The starting design was a helical, 82-residue minibinder that lay against a DUF433 domain-containing protein from Burkholderiales.

Target sequence: MYTLADAAKLVRTEPRKIKRWLYGHVYTARHGATREHRVVSPLWSPQYDREELGEAVIGFQDLLELRVVKQFVLHGVPLPVVRRCLDTARDVFGRDHPLTSHRFVTDGSTIFADSLESEARAGEHDGELLDLHSRQYTFRSIIKDSLYAGIEYEDGRARRWYPQPRSRVVVVDPAFQFGHPMIEACGVPTATLYSSFLAEGQQKAAVARIFDVPVRHVEAAVRFEERLQQVA

Starting binder: MELEDAVFRLFRQFGVSREFFELFRRFFRKDLDEIARAMDQGTSPAKIDLQAFKLYQKLQRRIRKFYRYQRRNRRPFRRFIR

Co-folded model of the target and the binder:
């Protein structure tokens, strides 16, 4: 379970964008001499109902799906194309959160290409239509191995996520610490080690003694938490 | 069943260890009692999970106070005790 602020840090995007993507929004657009209210629907049904809970709460599957959406947006994919891709992938895969599924790594290229073509036909936007080769390059730039390399699957669903897939020292797992990032080997949250590091005058050895963990785990937690504080 | 057993199983479902749960008992007894009452009243599972998550967040904001307290109680007079 994650707040908007937690999800924004882990996805490395603004909380306002996550809020708009998950819950939709209304804006006023000018069309000639008039103003029109436009409604933008949520991209998918969130894991937690904001109306039931009275506040925004992000689920683990929502978090991972947001990571993929963010990469599409970062690479200049228009949101209508992202929406069409989500809708098609959901139907074809028969599941929610289809972009984080392992099937999207292999089958997503065709879905993405069809979504681009369908949106180009619905609008008169020549600049938004990519040729087939450019579509493959764009998709590969988004769906790099690093984006999926840290995801472990169980029954076709993301079970846990290693945000640093080479080392795998830090894990995000909804069955542990409410999905808060933790050192896998010892089960201690990275935020816990980091806050103690600051409180102990930035003395890694003192923190390691307190928690009875190797100093390298404190170092990994500090590096991870400091990276999350950097503006991307 | 005991209040603490039912609430501990809830927190254990989210991978909170016995060690971390003892922090909740030490600092947040009233909050744990509220969660247990909500469970007994048949409050929806999602709302119960949110209450537990909010308590977890309260603990995280106070984690340094706990470790300062634990250090004092583990070795309060090491220089004078042999």
């Amino acid at each position: 379970m994650y707040t908007l602020a937690d999800a924004a840090k882990l996805v490395r995007t603004e909380p306002r964008k996550i809020k708009r993507w998950l819950y939709g929004h209304v804006y006023t657009a000018r069309h000639g001499a008039t103003r029109e209210h436009r409604v933008v629907s949520p991209l998918w049904s969130p894991q937690y109902d904001r109306e039931e809970l009275g506040e925004a709460v992000i689920g683990f599957q929502d978090l991972l799906e947001l990571r993929v959406v963010k990469q599409f947006v970062l690479h200049g994919v228009p949101l209508p194309v992202v929406r069409r891709c989500l809708d098609t992938a959901r139907d074809v895969f028969g599941r929610d959160h289809p972009l984080t599924s392992h099937r999207f790594v292999t089958d997503g290229s065709t879905i993405f290409a069809d979504s681009l073509e369908s949106e180009a036909r619905a609008g008169e936007h020549d600049g938004e239509l990519l040729d087939l080769h450019s579509r493959q390059y764009t998709f590969r730039s988004i769906i790099k191995d690093s984006l999926y390399a840290g995801i472990e699957y169980e029954d076709g669903r993301a079970r846990r996520w290693y945000p640093q897939p080479r080392s795998r020292v830090v894990v995000v797992d909804p069955a542990f610490q409410f999905g808060h990032p933790m050192i896998e080997a010892c089960g201690v949250p990275t935020a816990t080690l980091y806050s103690s590091f600051l409180a102990e005058g930035q003395q890694k050895a003192a923190v390691a003694r307190i928690f009875d963990v190797p100093v390298r785990h404190v170092e990994a937690a500090v590096r991870f938490e400091e990276r999350l504080q950097q503006v991307a | 069943m005991e209040l603490e057993d039912a609430v501990f199983r809830l927190f254990r479902q989210f991978g909170v260890s016995r060690e971390f749960f003892e922090l909740f008992r030490r600092f947040f007894r009233k909050d744990l009692d509220e969660i247990a009452r909500a469970m007994d009243q048949g409050t929806s599972p999602a709302k119960i999970d949110l209450q537990a998550f909010k308590l977890y967040q309260k603990l995280q904001r106070r984690i340094r106070k706990f470790y300062r307290y634990q250090r004092r109680n583990r070795r309060p007079f090491r220089r004078f005790i042999r």

All structures were computed, and each mutation's effect was judged from how a prediction model rated the interface, with nothing measured.

Binder F14 and G15, at the end of helix 1, made backbone hydrogen bonds with a target loop containing A175, Q177 and F178. Binder F11, V16, F53 and Y56 gathered around target F178. Helix 4 supplied most other contacts, running from target M1, E52, L53 and E55 to target I210 and F211.

F77V, in the binder's tail, left predicted binding unchanged. Neither side chain had a lasting contact with the target, which may be why shrinking it mattered little. The starting design was kept.

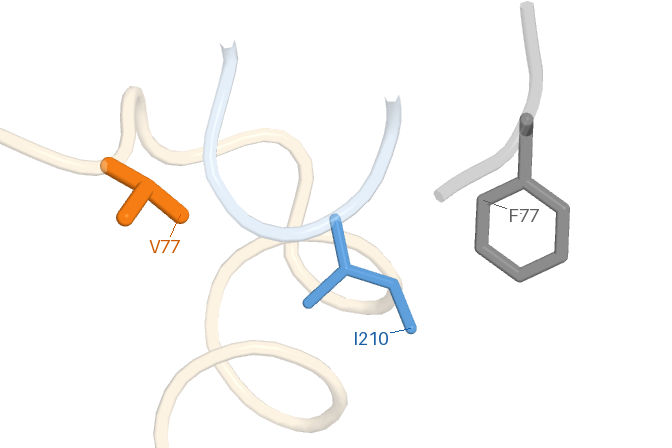
F77V near target I210, with the old binder laid onto the new pose (old side chain gray, new orange, target blue). Only one of the repeated predictions is pictured each time, with dashes for its possible hydrogen bonds; the text counts only contacts that most of the models share.

The double mutation F14H/Q60L was predicted to boost binding. Binder H14 kept the backbone bonds to target Q177 and F178 and still rested against F178. In helix 4, L60 traded glutamine's hydrogen bond to target T192 for nonpolar contact with P189, whose ring suits leucine. The tail also reached target Q177, F211 and D212. Neither mutation could be credited alone, and both were carried forward in the best design so far.

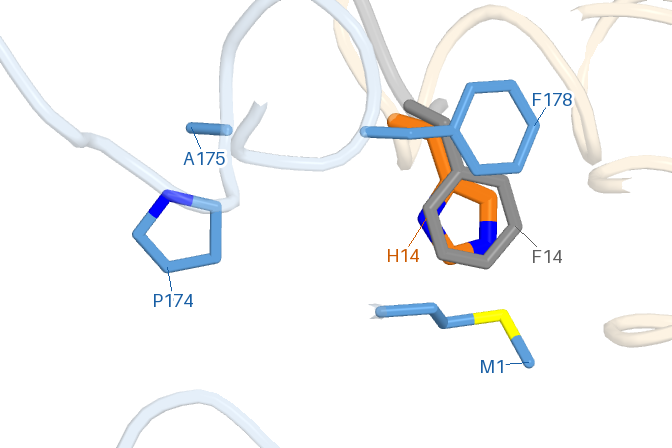
F14H with target M1, P174, A175 and F178.

L60F/R64E, both in helix 4, underperformed in silico and was dropped. Binder F60 still touched target P189 and added A191, but E64 replaced a salt bridge to target E200 with a like charge beside it. Binder I63 and F77 also lost target F211. Charge repulsion was a plausible cause, though the mutations were not tested separately.

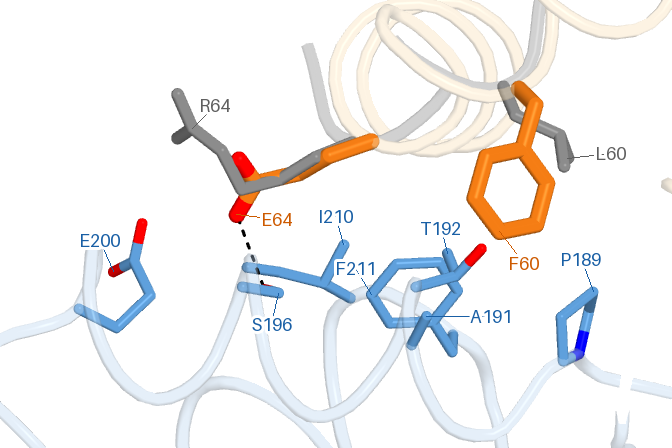
L60F/R64E with target P189, A191, T192, S196, E200, I210 and F211.

With I81Y in the tail, the binder was about as likely to bind, by the model. Isoleucine had touched target C186 and G187, whereas tyrosine leaned on F176, perhaps an even trade. I81 stayed.

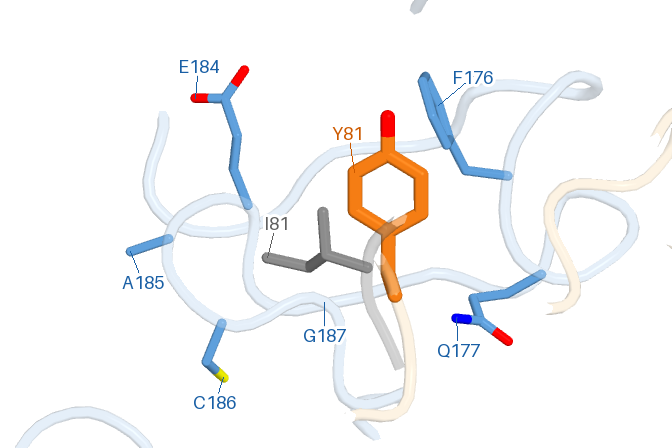
I81Y with target F176, Q177, C186 and G187.

D49A/L50F, early in helix 4, matched the best design so far in silico and was not kept. Binder A49 touched target M1 as aspartate had, suggesting that the charge was dispensable. Binder F50 held target L53 and E55 and exchanged M1 for V57.

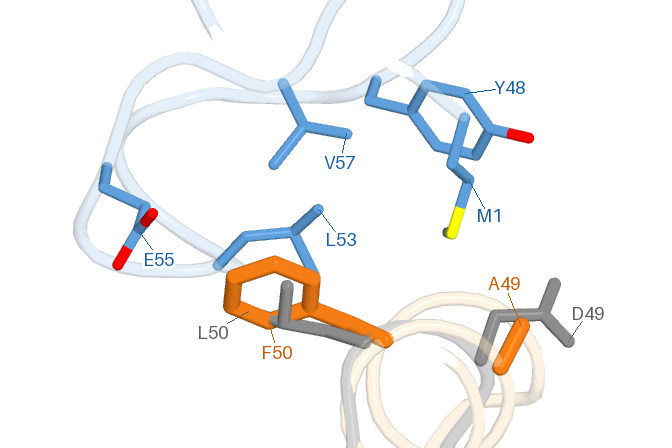
D49A/L50F with target M1, Y48, L53, E55 and V57.

K47R left predicted binding where it was. Lysine in helix 4 had lain against target E52 and L53; arginine kept the positive charge and the L53 contact, and hydrogen-bonded to the E52 backbone. This conservative swap was not adopted.

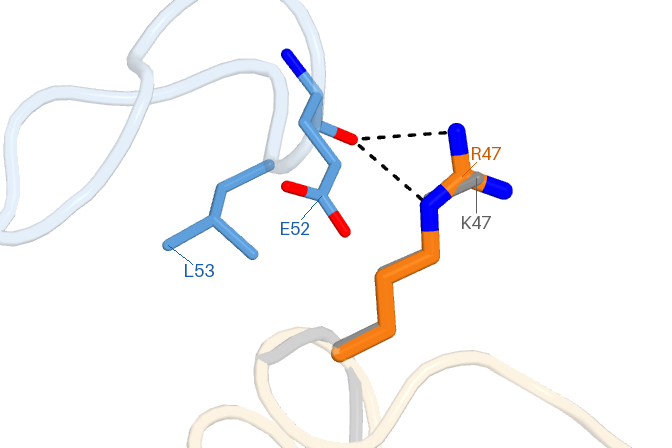
K47R with target E52 and L53.

The variant Q57E/L60I made no appreciable difference to predicted binding and was set aside. Binder Q57 had only grazed target T3 and H180. Glutamate hydrogen-bonded to H180 but sat near the target's acidic D6, so the effects may have cancelled. Binder I60 preserved the contact with target P189.

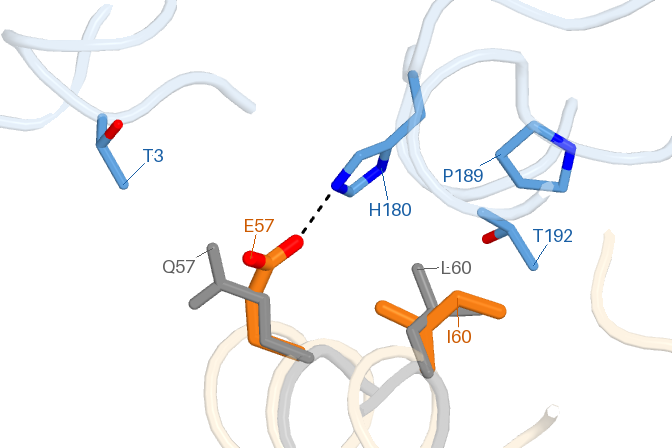
Q57E/L60I with target T3, H180, P189 and T192.

Y67D, late in helix 4, was predicted neither to boost nor to diminish binding. Tyrosine had covered target I210 and F211, while the short aspartate reached only I210, and binder R68 lost its salt bridge to target E200. The contacts did not explain why these losses were tolerated. Y67 was retained.

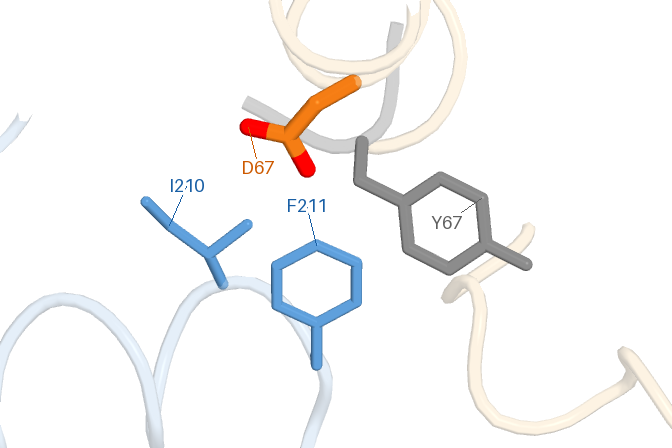
Y67D with target I210 and F211.

At the same position, Y67W performed on a par with the best design so far in silico. Tryptophan covered target I210 and F211 just as tyrosine did, so the larger ring found no new partner. It was not kept either.

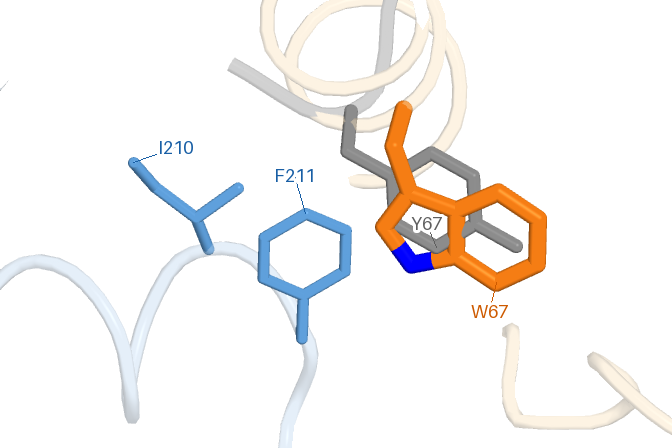
Y67W with target I210 and F211.

After F53I/Q57N, predicted binding was unchanged. The ring of binder F53 had spanned target M1, Y2, T3, F178 and H180, of which isoleucine kept M1 and F178. Binder N57 hydrogen-bonded to target D6 and H180, possibly compensating. Neither mutation was carried forward.

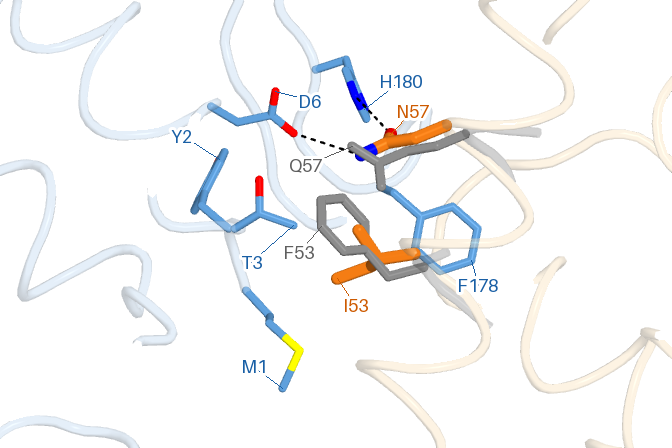
F53I/Q57N with target M1, Y2, T3, D6, F178 and H180.

L60Y/I81F was no more or less likely to bind, by the model, and was not adopted. Binder Y60 kept target P189 and added contacts including a hydrogen bond to H180. Position 81 shifted from target C186 and G187 to Q177, V188, P189 and T192. These gains may have been offset further along helix 4, where Y67 lost target I210 and F211.

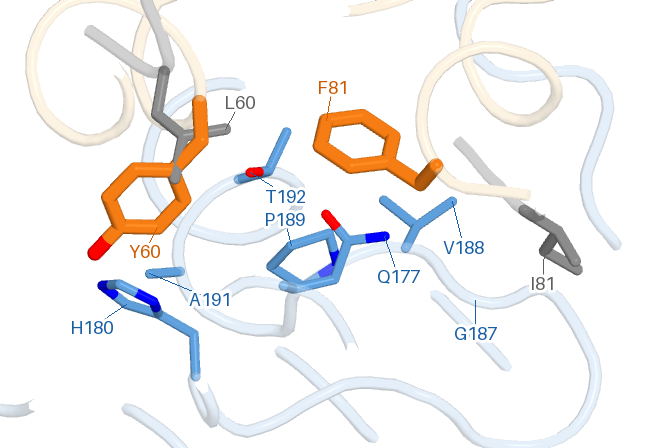
L60Y/I81F with target Q177, H180, V188, P189, A191 and T192, the old binder laid onto the new pose.

S44R/F53V drew level with the best design so far in silico, without replacing it. In the loop before helix 4, arginine turned serine's hydrogen bond with target E52 into a salt bridge. The smaller binder V53 reached only target M1 and F178, so a gain and a loss may have balanced.

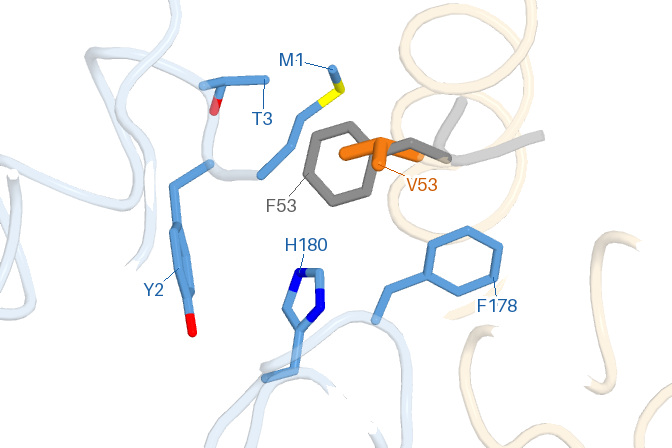
F53V with target M1, Y2, T3, F178 and H180.

H14S was predicted to diminish binding. Serine still touched target F178 and kept the backbone bond to Q177, but lost the one to F178. Since phenylalanine and histidine had each supported both bonds, a ring here may help seat the binder's backbone against the target loop. H14 stayed.

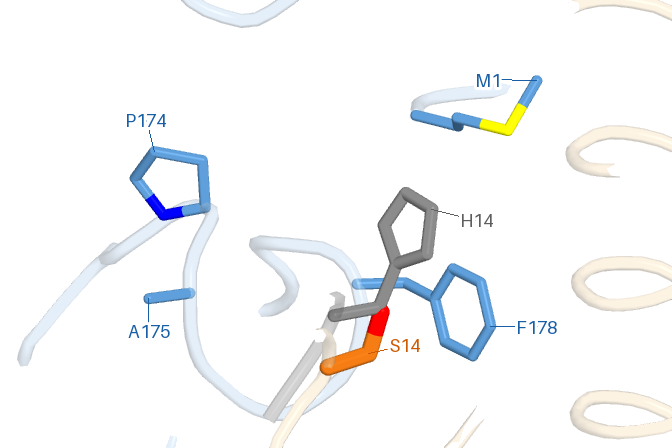
H14S with target M1, P174, A175 and F178.

With F53S/K54A, predicted binding held steady. Binder S53 touched only target F178, and A54 gave up the salt bridge to target E55. The contacts did not account for this tolerance. The backbone bond from binder H14 to target F178 vanished too, so its loss alone probably did not explain H14S. The variant was not kept.

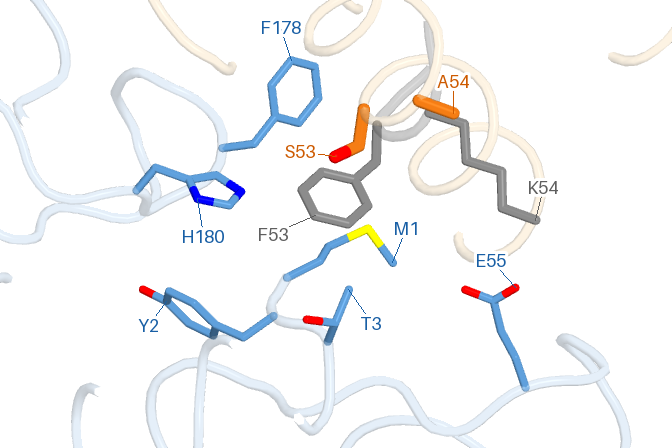
F53S/K54A with target M1, Y2, T3, E55, F178 and H180.

F20Q, in helix 2, outperformed the best design so far in silico and took its place. Phenylalanine had made no lasting target contact, whereas glutamine hydrogen-bonded to target Q177. The binder's G15 backbone also gained a bond to Q177, and binder Y56 one to the Q177 backbone. An amide can both donate and accept hydrogen bonds, and this network apparently outweighed the loss of some tail contacts and of binder L60's contact with target P189.

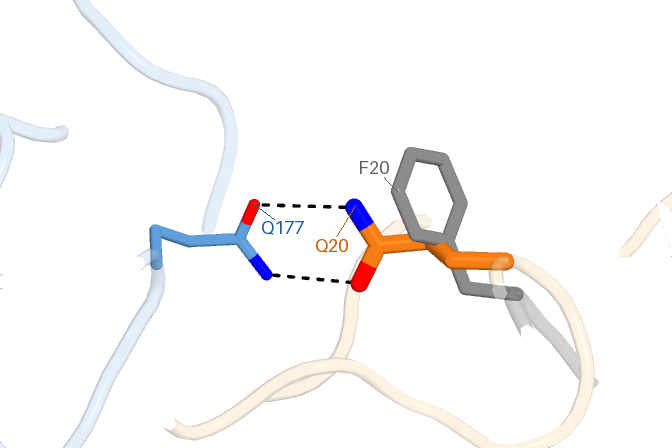
F20Q with target Q177.

On that background, L50F left predicted binding unchanged and was not adopted. Leucine had touched target L53 and E55, and phenylalanine extended to M1 and V57 as well. As with D49A/L50F, extra bulk here seemed to offer little.

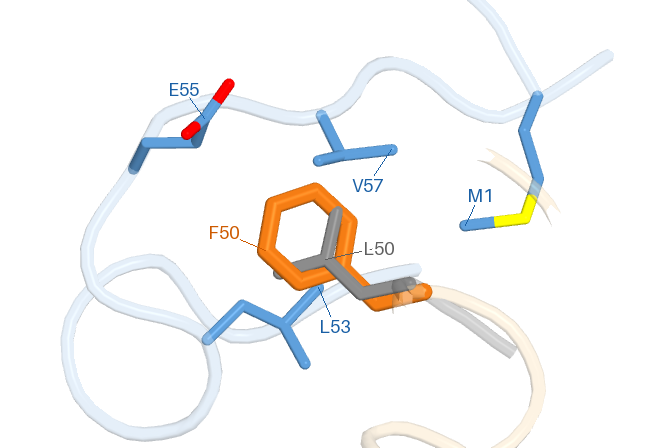
L50F with target M1, L53, E55 and V57.

The best design overall carried F14H/F20Q/Q60L. Its interface was modelled with confidence, and its predicted binding was improved over the start.

Final binder: MELEDAVFRLFRQHGVSREQFELFRRFFRKDLDEIARAMDQGTSPAKIDLQAFKLYQKLLRRIRKFYRYQRRNRRPFRRFIR

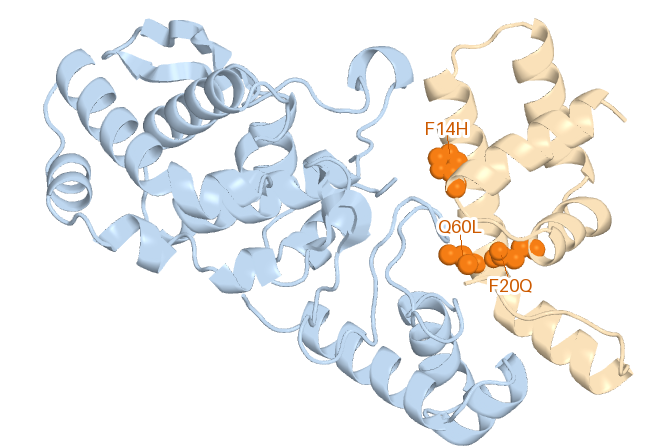
The final complex, with the target pale blue, the binder pale orange and the F14H/F20Q/Q60L side chains as orange spheres.

The predictions favored a binder built around target Q177 and F178. On the binder, that meant backbone hydrogen bonds from positions 14 and 15, a ring such as histidine at 14, and glutamine at 20 joining Y56 in bonding to Q177, with F11 and V16 giving nonpolar cover to F178. Along helix 4, they favored leucine at 60, though its gain came only together with H14, and arginine at 64 opposite target E200.

Binder positions 47, 49, 50, 53, 54, 57, 67, 77 and 81 tolerated the replacements tried, and larger aromatics at 50, 67 or 81 brought no predicted benefit. The changes to avoid were serine at 14 and the L60F/R64E pair, most likely because it set a negative charge against target E200.